A tryptophan sits in a loop just ahead of the paired cysteines of this target, a thioredoxin family protein from Tenacibaculum. Around it lies a site of mixed hydrophobic and charged side chains, faced by a helical minibinder of 82 residues.

Target sequence: MKNIILTLFFFISTFLNAQKANGIIWHDNIEVSVKRALKENKQVLVYFSGSDWCKPCMELKTKVFDSTFFKKEVENKYVLVNIDFVLDRKKLTKEHLEYIEKSAEKYNEKGAFPLVIILSKKGKVIQSIDGYKSETAEYYVNTYLK

Starting binder: EEIKEKRKALNEMVREAKEKVKKGELSPKFGYILLKRYLKGMKELKEKKTKEEKKEAKEFYNLLKKKGVKPNEELYLEFMKN

All structures and binding outcomes here are computed rather than measured. At the outset, the binder's first two helices cover the target's Trp53, Phe85, Leu87 and Phe113, with the target's Lys55, Arg89, Glu101 and Asp130 nearby. Each design edits the best so far, called the incumbent.

The first design carries A9D, R37H and K58R. Next to the starting binder, it is predicted to bind better. In helix 1, Ala9 only touches the target's Lys55, whereas Asp9 adds a salt bridge, as does the binder's Glu5. In helix 2, His37 keeps the arginine's contacts with the target's Trp53 and Phe113, but its hydrogen bond goes to the backbone of Gly111 instead of Phe113. Position 58 makes no lasting contact. The charge pairing plausibly helps, and all three edits carry forward.

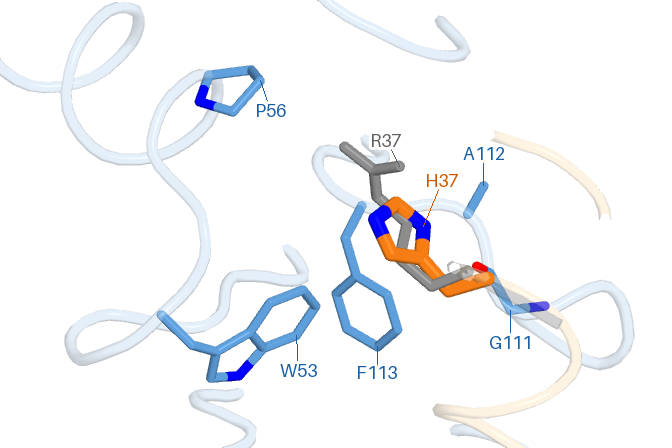
R37H near the target's Trp53, Gly111 and Phe113, with the old side chain gray, the new one orange and target residues blue. Here and below, any dashes link polar atoms that lie close in one sampled model; the text follows the consensus of the predictions, so the two can differ.

With K20D, I33M and K40I, predicted binding goes down sharply. The binder's Asp20 nearly loses the lysine's contact with the target's Leu87, and Ile40 gives up the salt bridge to Asp130. Met33 reaches more target residues than isoleucine does, apparently without making up the difference.

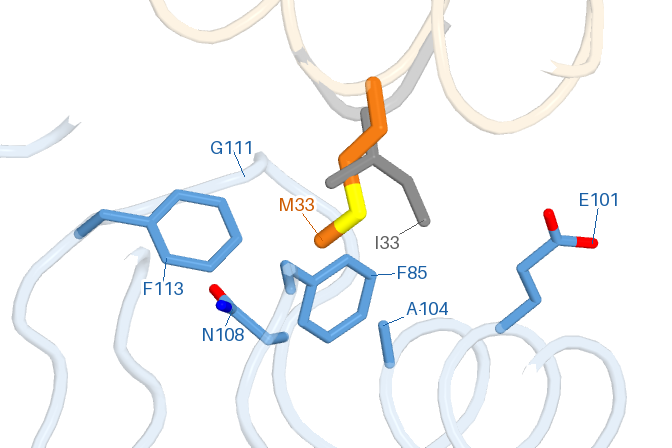
I33M among the target's Phe85, Ala104, Asn108 and Phe113.

For A17P and L34D, the prediction is a steep drop in binding. No reliable pose emerges, so any explanation rests on the incumbent. Proline is liable to disrupt helix 1, while aspartate puts a charge where the binder's Leu34 meets the target's Trp53.

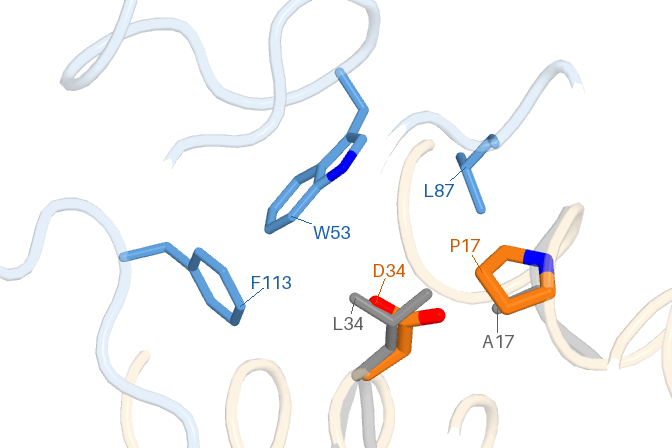
L34D and A17P, laid onto the incumbent's pose, near the target's Trp53 and Leu87.

Next come E16N, K20Y and K36M, with a large predicted loss of affinity. The binder's Asn16 largely withdraws from the target's Leu87, although Tyr20 maintains contact there. Met36 lacks the amino group with which lysine bonds to the backbone of the target's Glu109. His37 also loses its bond to Gly111, suggesting a looser hold on this target loop.

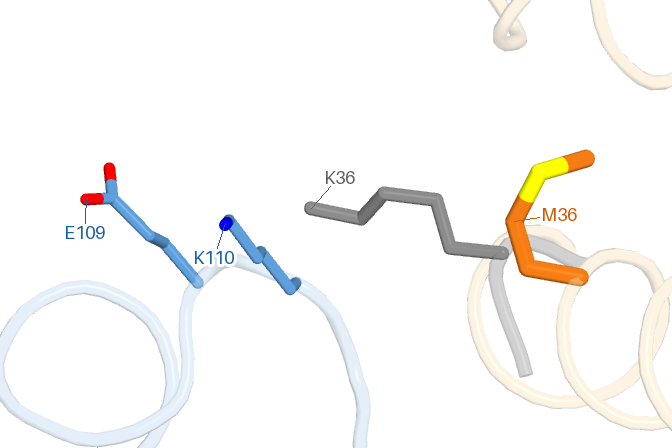
K36M beside the target's Glu109 and Lys110.

Checked in silico, F30A with K40R looks like an upgrade. Despite its size, the binder's Ala30 still touches the target's Phe85 and Glu101, and Leu34 now reaches Phe85 too. Removing the ring may let helix 2 settle closer. Arg40 preserves the salt bridge to the target's Asp130 and adds contact with Lys110 and Ala112. Both edits join the incumbent.

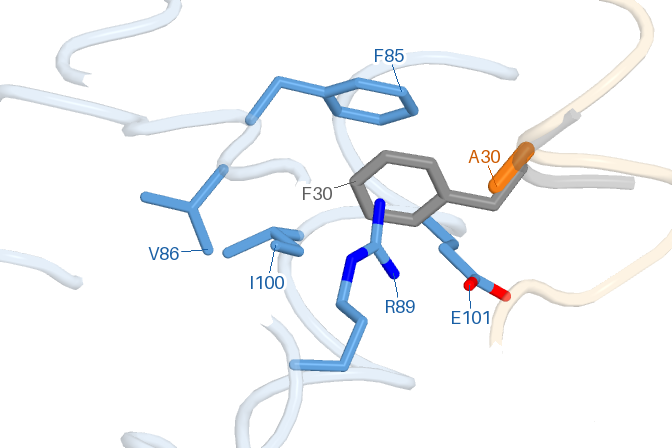
F30A facing the target's Phe85 and Glu101.

The binder with L26M, L34F and L39Y is predicted to outbind the incumbent. Met26, in the loop between helices 1 and 2, lies against the target's Arg89 as leucine does, and position 39 stays off the interface. Phe34 extends the leucine's contacts with the target's Trp53 and Phe85 to include Leu87. Fuller coverage of this hydrophobic patch is a likely explanation, though the edit is not tested alone. All three are kept.

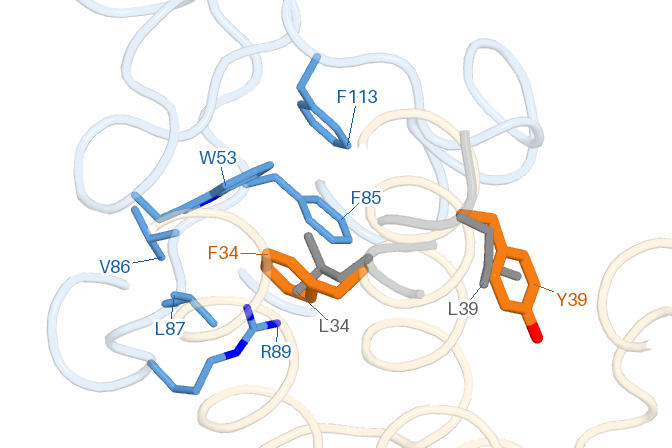
L34F and L39Y, with the target's Trp53, Phe85 and Leu87.

The following design combines D9R, M13K and R40L. Against the incumbent, it is expected to bind far worse. The binder's Arg9 bonds to the backbone of the target's Trp53 but sets a positive charge beside Lys55, which loses both its salt bridges. Lys13 brings another charge to Trp53 in place of methionine. Leu40 retains the arginine's packing without its bridge to the target's Asp130, so charge pairing suffers at two separate places.

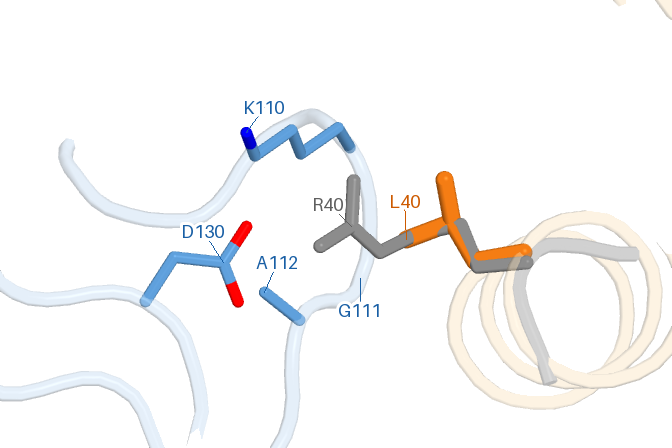
R40L near the target's Lys110, Ala112 and Asp130.

With A17L, S27K and H37Y, computed binding falls a long way. The binder's Leu17 makes fuller contact with the target's Leu87, and Lys27 trades the serine's hydrogen bond to Glu101 for a salt bridge to Glu98. Tyr37 still meets the target's Trp53 and Phe113 but loses the bond to Gly111. The larger ring may fit less well against that backbone.

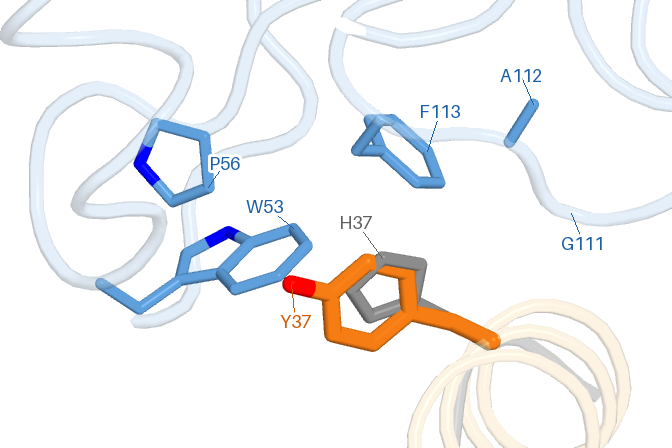
H37Y beside the target's Trp53, Gly111 and Phe113.

The call for D9Q, A17V and A30I is that predicted binding is far down. The binder's neutral Gln9 touches the target's Lys55 without a salt bridge, and Val17 gains nothing at Leu87. Ile30 adds contact with the target's Glu101, but valine and isoleucine both branch close to the backbone and suit a helix less well than alanine.

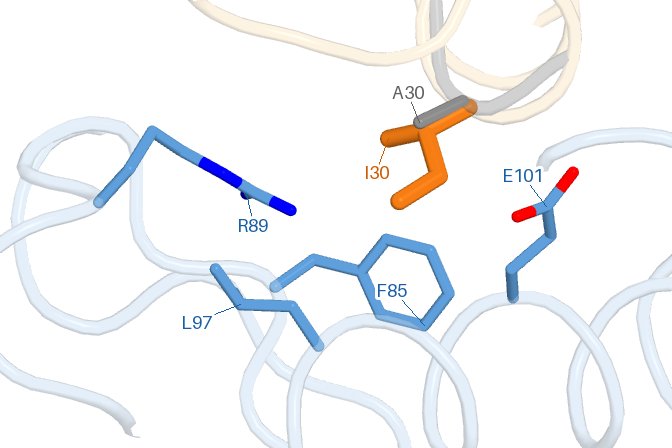
A30I near the target's Phe85 and Glu101.

For M26K, K29A and K36Y, the predicted outcome is a heavy loss of affinity. The complex cannot be modelled with confidence. Judging from the incumbent, the binder's Lys26 would face the like charge of the target's Arg89, Ala29 would remove a positive charge near Glu101 and Glu105, and Tyr36 might forfeit the bond to Glu109.

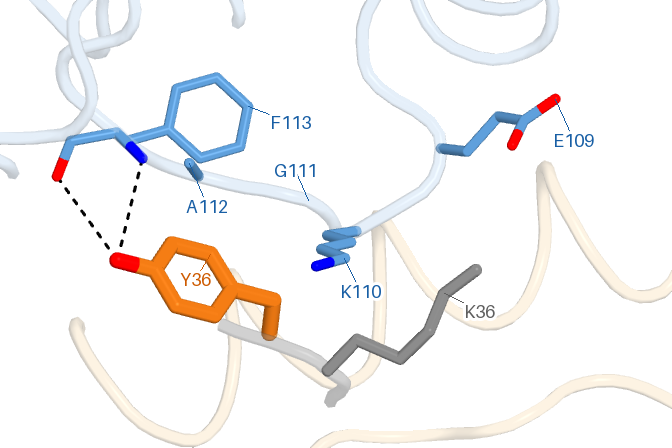
K36Y by the target's Glu109, Lys110 and Gly111.

Evaluated computationally, E5D, D9L and I33R look like a major downgrade. The binder's Asp5 preserves its salt bridge to the target's Lys55, but Leu9 cannot. Arg33 finds a hydrogen bond to the backbone of the target's Asn108 while abandoning Phe113. A long charged side chain is probably a poor substitute for isoleucine between the target's two phenylalanines.

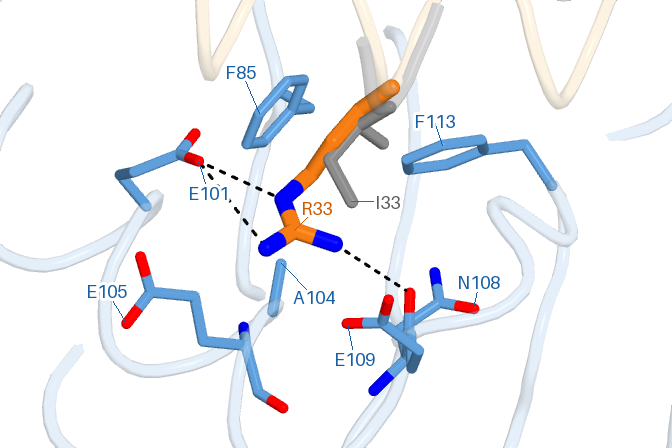
I33R among the target's Phe85, Asn108 and Phe113.

The binder with E16M, A17M and M26E underperforms the incumbent by a wide predicted margin. Both new methionines rest on the target's Leu87, Glu26 forms a salt bridge with Arg89, and the binder's Glu25 gains a backbone hydrogen bond there. These contacts look favorable and do not explain the result.

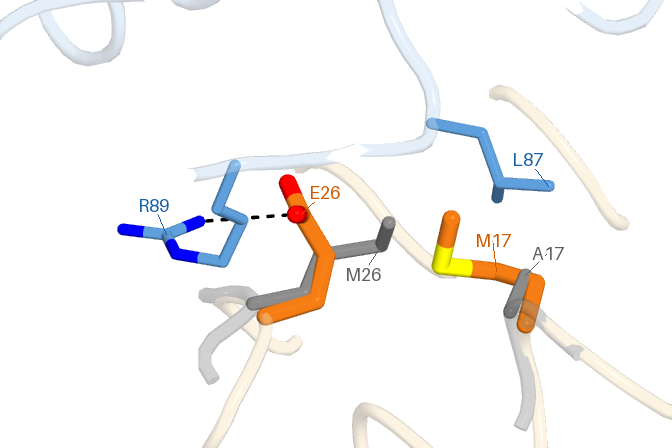
M26E and A17M with the target's Arg89 and Leu87.

Beside the incumbent, the E25Q and A30R variant is predicted to bind much worse. Binder position 25 only grazes the target's Arg89 in either form. Arg30 stretches beyond the target's Phe85 to Leu97 and Glu101, while the binder's Glu16 and Met26 lose their contacts with Leu87 and Arg89. Bulk at position 30 may push neighboring parts of the binder away.

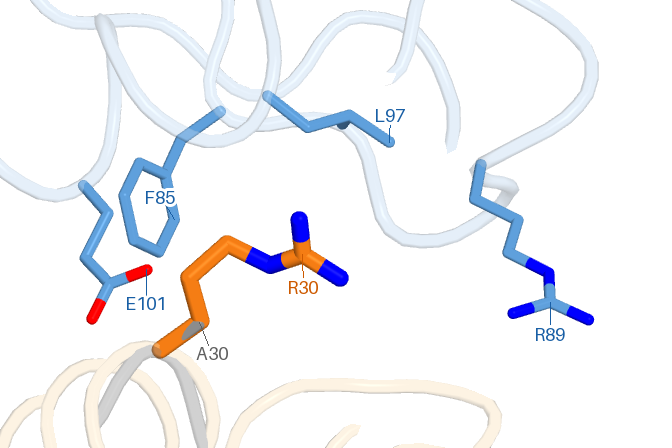
A30R near the target's Phe85, Leu97 and Glu101.

With E16I and A17F, modelled binding goes down. The binder's Ile16 keeps contact with the target's Leu87, and Phe17 reaches both Leu87 and Trp53. However, the binder's Phe34 loses Phe85 and Leu87, suggesting that the two rings compete for one patch.

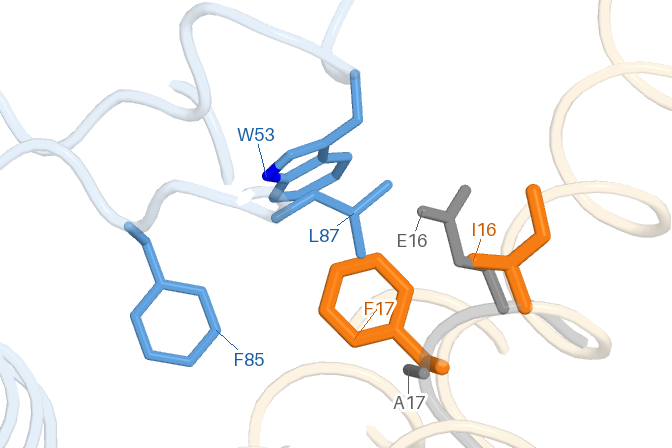
A17F and E16I beside the target's Trp53, Phe85 and Leu87.

For A17N and K20Y, the computed call is weaker binding. Like alanine, the binder's Asn17 hardly reaches the target's Leu87. Tyr20 bonds to that residue's backbone and leans on Arg89. Other contacts shift too: the binder's Glu5 loses the target's Lys55 and Ala30 leaves Phe85, so the local gains may come at the expense of the overall fit.

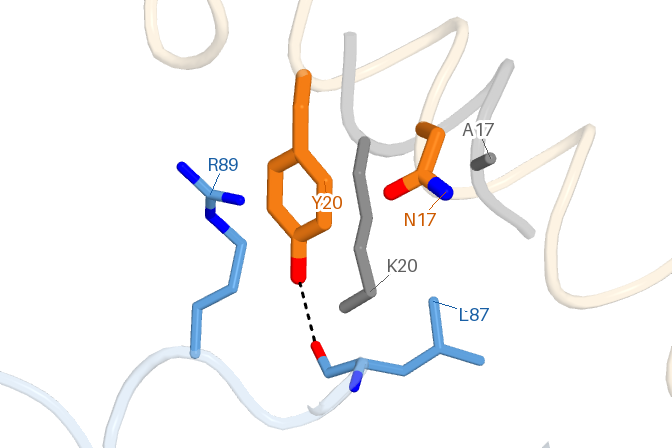
K20Y and A17N with the target's Leu87 and Arg89.

A design with F34Y, K36T and H37N gives a large predicted loss of affinity. The binder's Tyr34 keeps the phenylalanine's packing and adds hydrogen bonds to the target's backbone from Phe85 to Leu87. Asn37 bonds to the backbones of Gly111 and Phe113. Yet the short Thr36 loses the bond to the target's Glu109, and Glu5 loses its bridge to Lys55. The added bonds may not repay these losses and the cost of taking polar groups out of water.

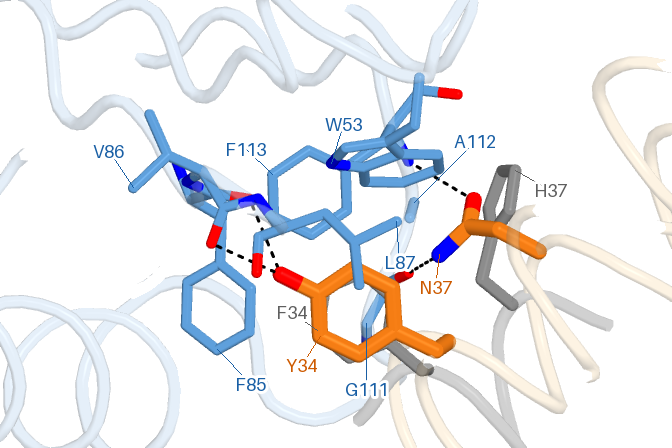
F34Y and H37N near the target's Trp53, Phe85, Leu87 and Gly111.

The best design overall is the sixth, which accumulates A9D, L26M, F30A, L34F, R37H, L39Y, K40R and K58R. It has a confidently modelled interface and is predicted to bind far better than the start.

Final binder: EEIKEKRKDLNEMVREAKEKVKKGEMSPKAGYIFLKHYYRGMKELKEKKTKEEKKEAREFYNLLKKKGVKPNEELYLEFMKN

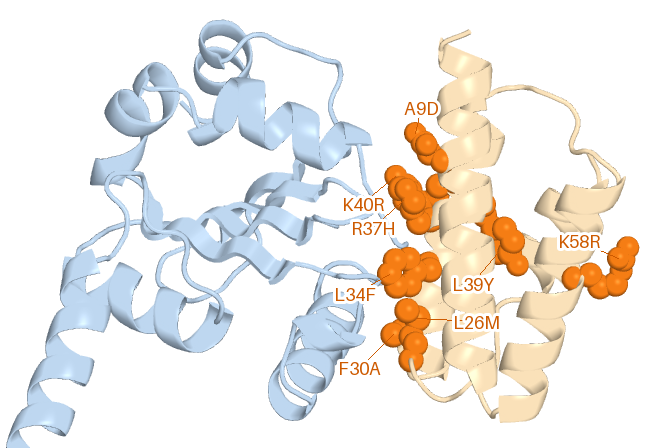
The final complex, with the target pale blue, the binder pale orange and side chains that differ from the start as orange spheres.

For this target, the predictions favor a hydrophobic center with matched polar groups around it, although the grouped edits leave individual contributions uncertain. The binder's Met13, Ile33, Phe34 and His37 together cover the target's Trp53, Phe85, Leu87 and Phe113, with small alanines at positions 17 and 30 alongside. The long side chains of the binder's Glu16 and Lys20 flank Leu87, while Met26 rests on Arg89 and Ser27 bonds to Glu101. Acidic residues at binder positions 5 and 9 suit the target's Lys55, and a basic residue at 40 suits Asp130. The binder's Lys36 and His37 supply hydrogen bonds to the target's backbone at Glu109 and Gly111.

The predictions disfavor designs that put charge at positions 33 or 34, enlarge either alanine, introduce a helical proline, or give up the charge pairs at 9 and 40 or the lysine at 36. Extra contacts alone are a poor guide, since several designs gain them and are still predicted to bind worse.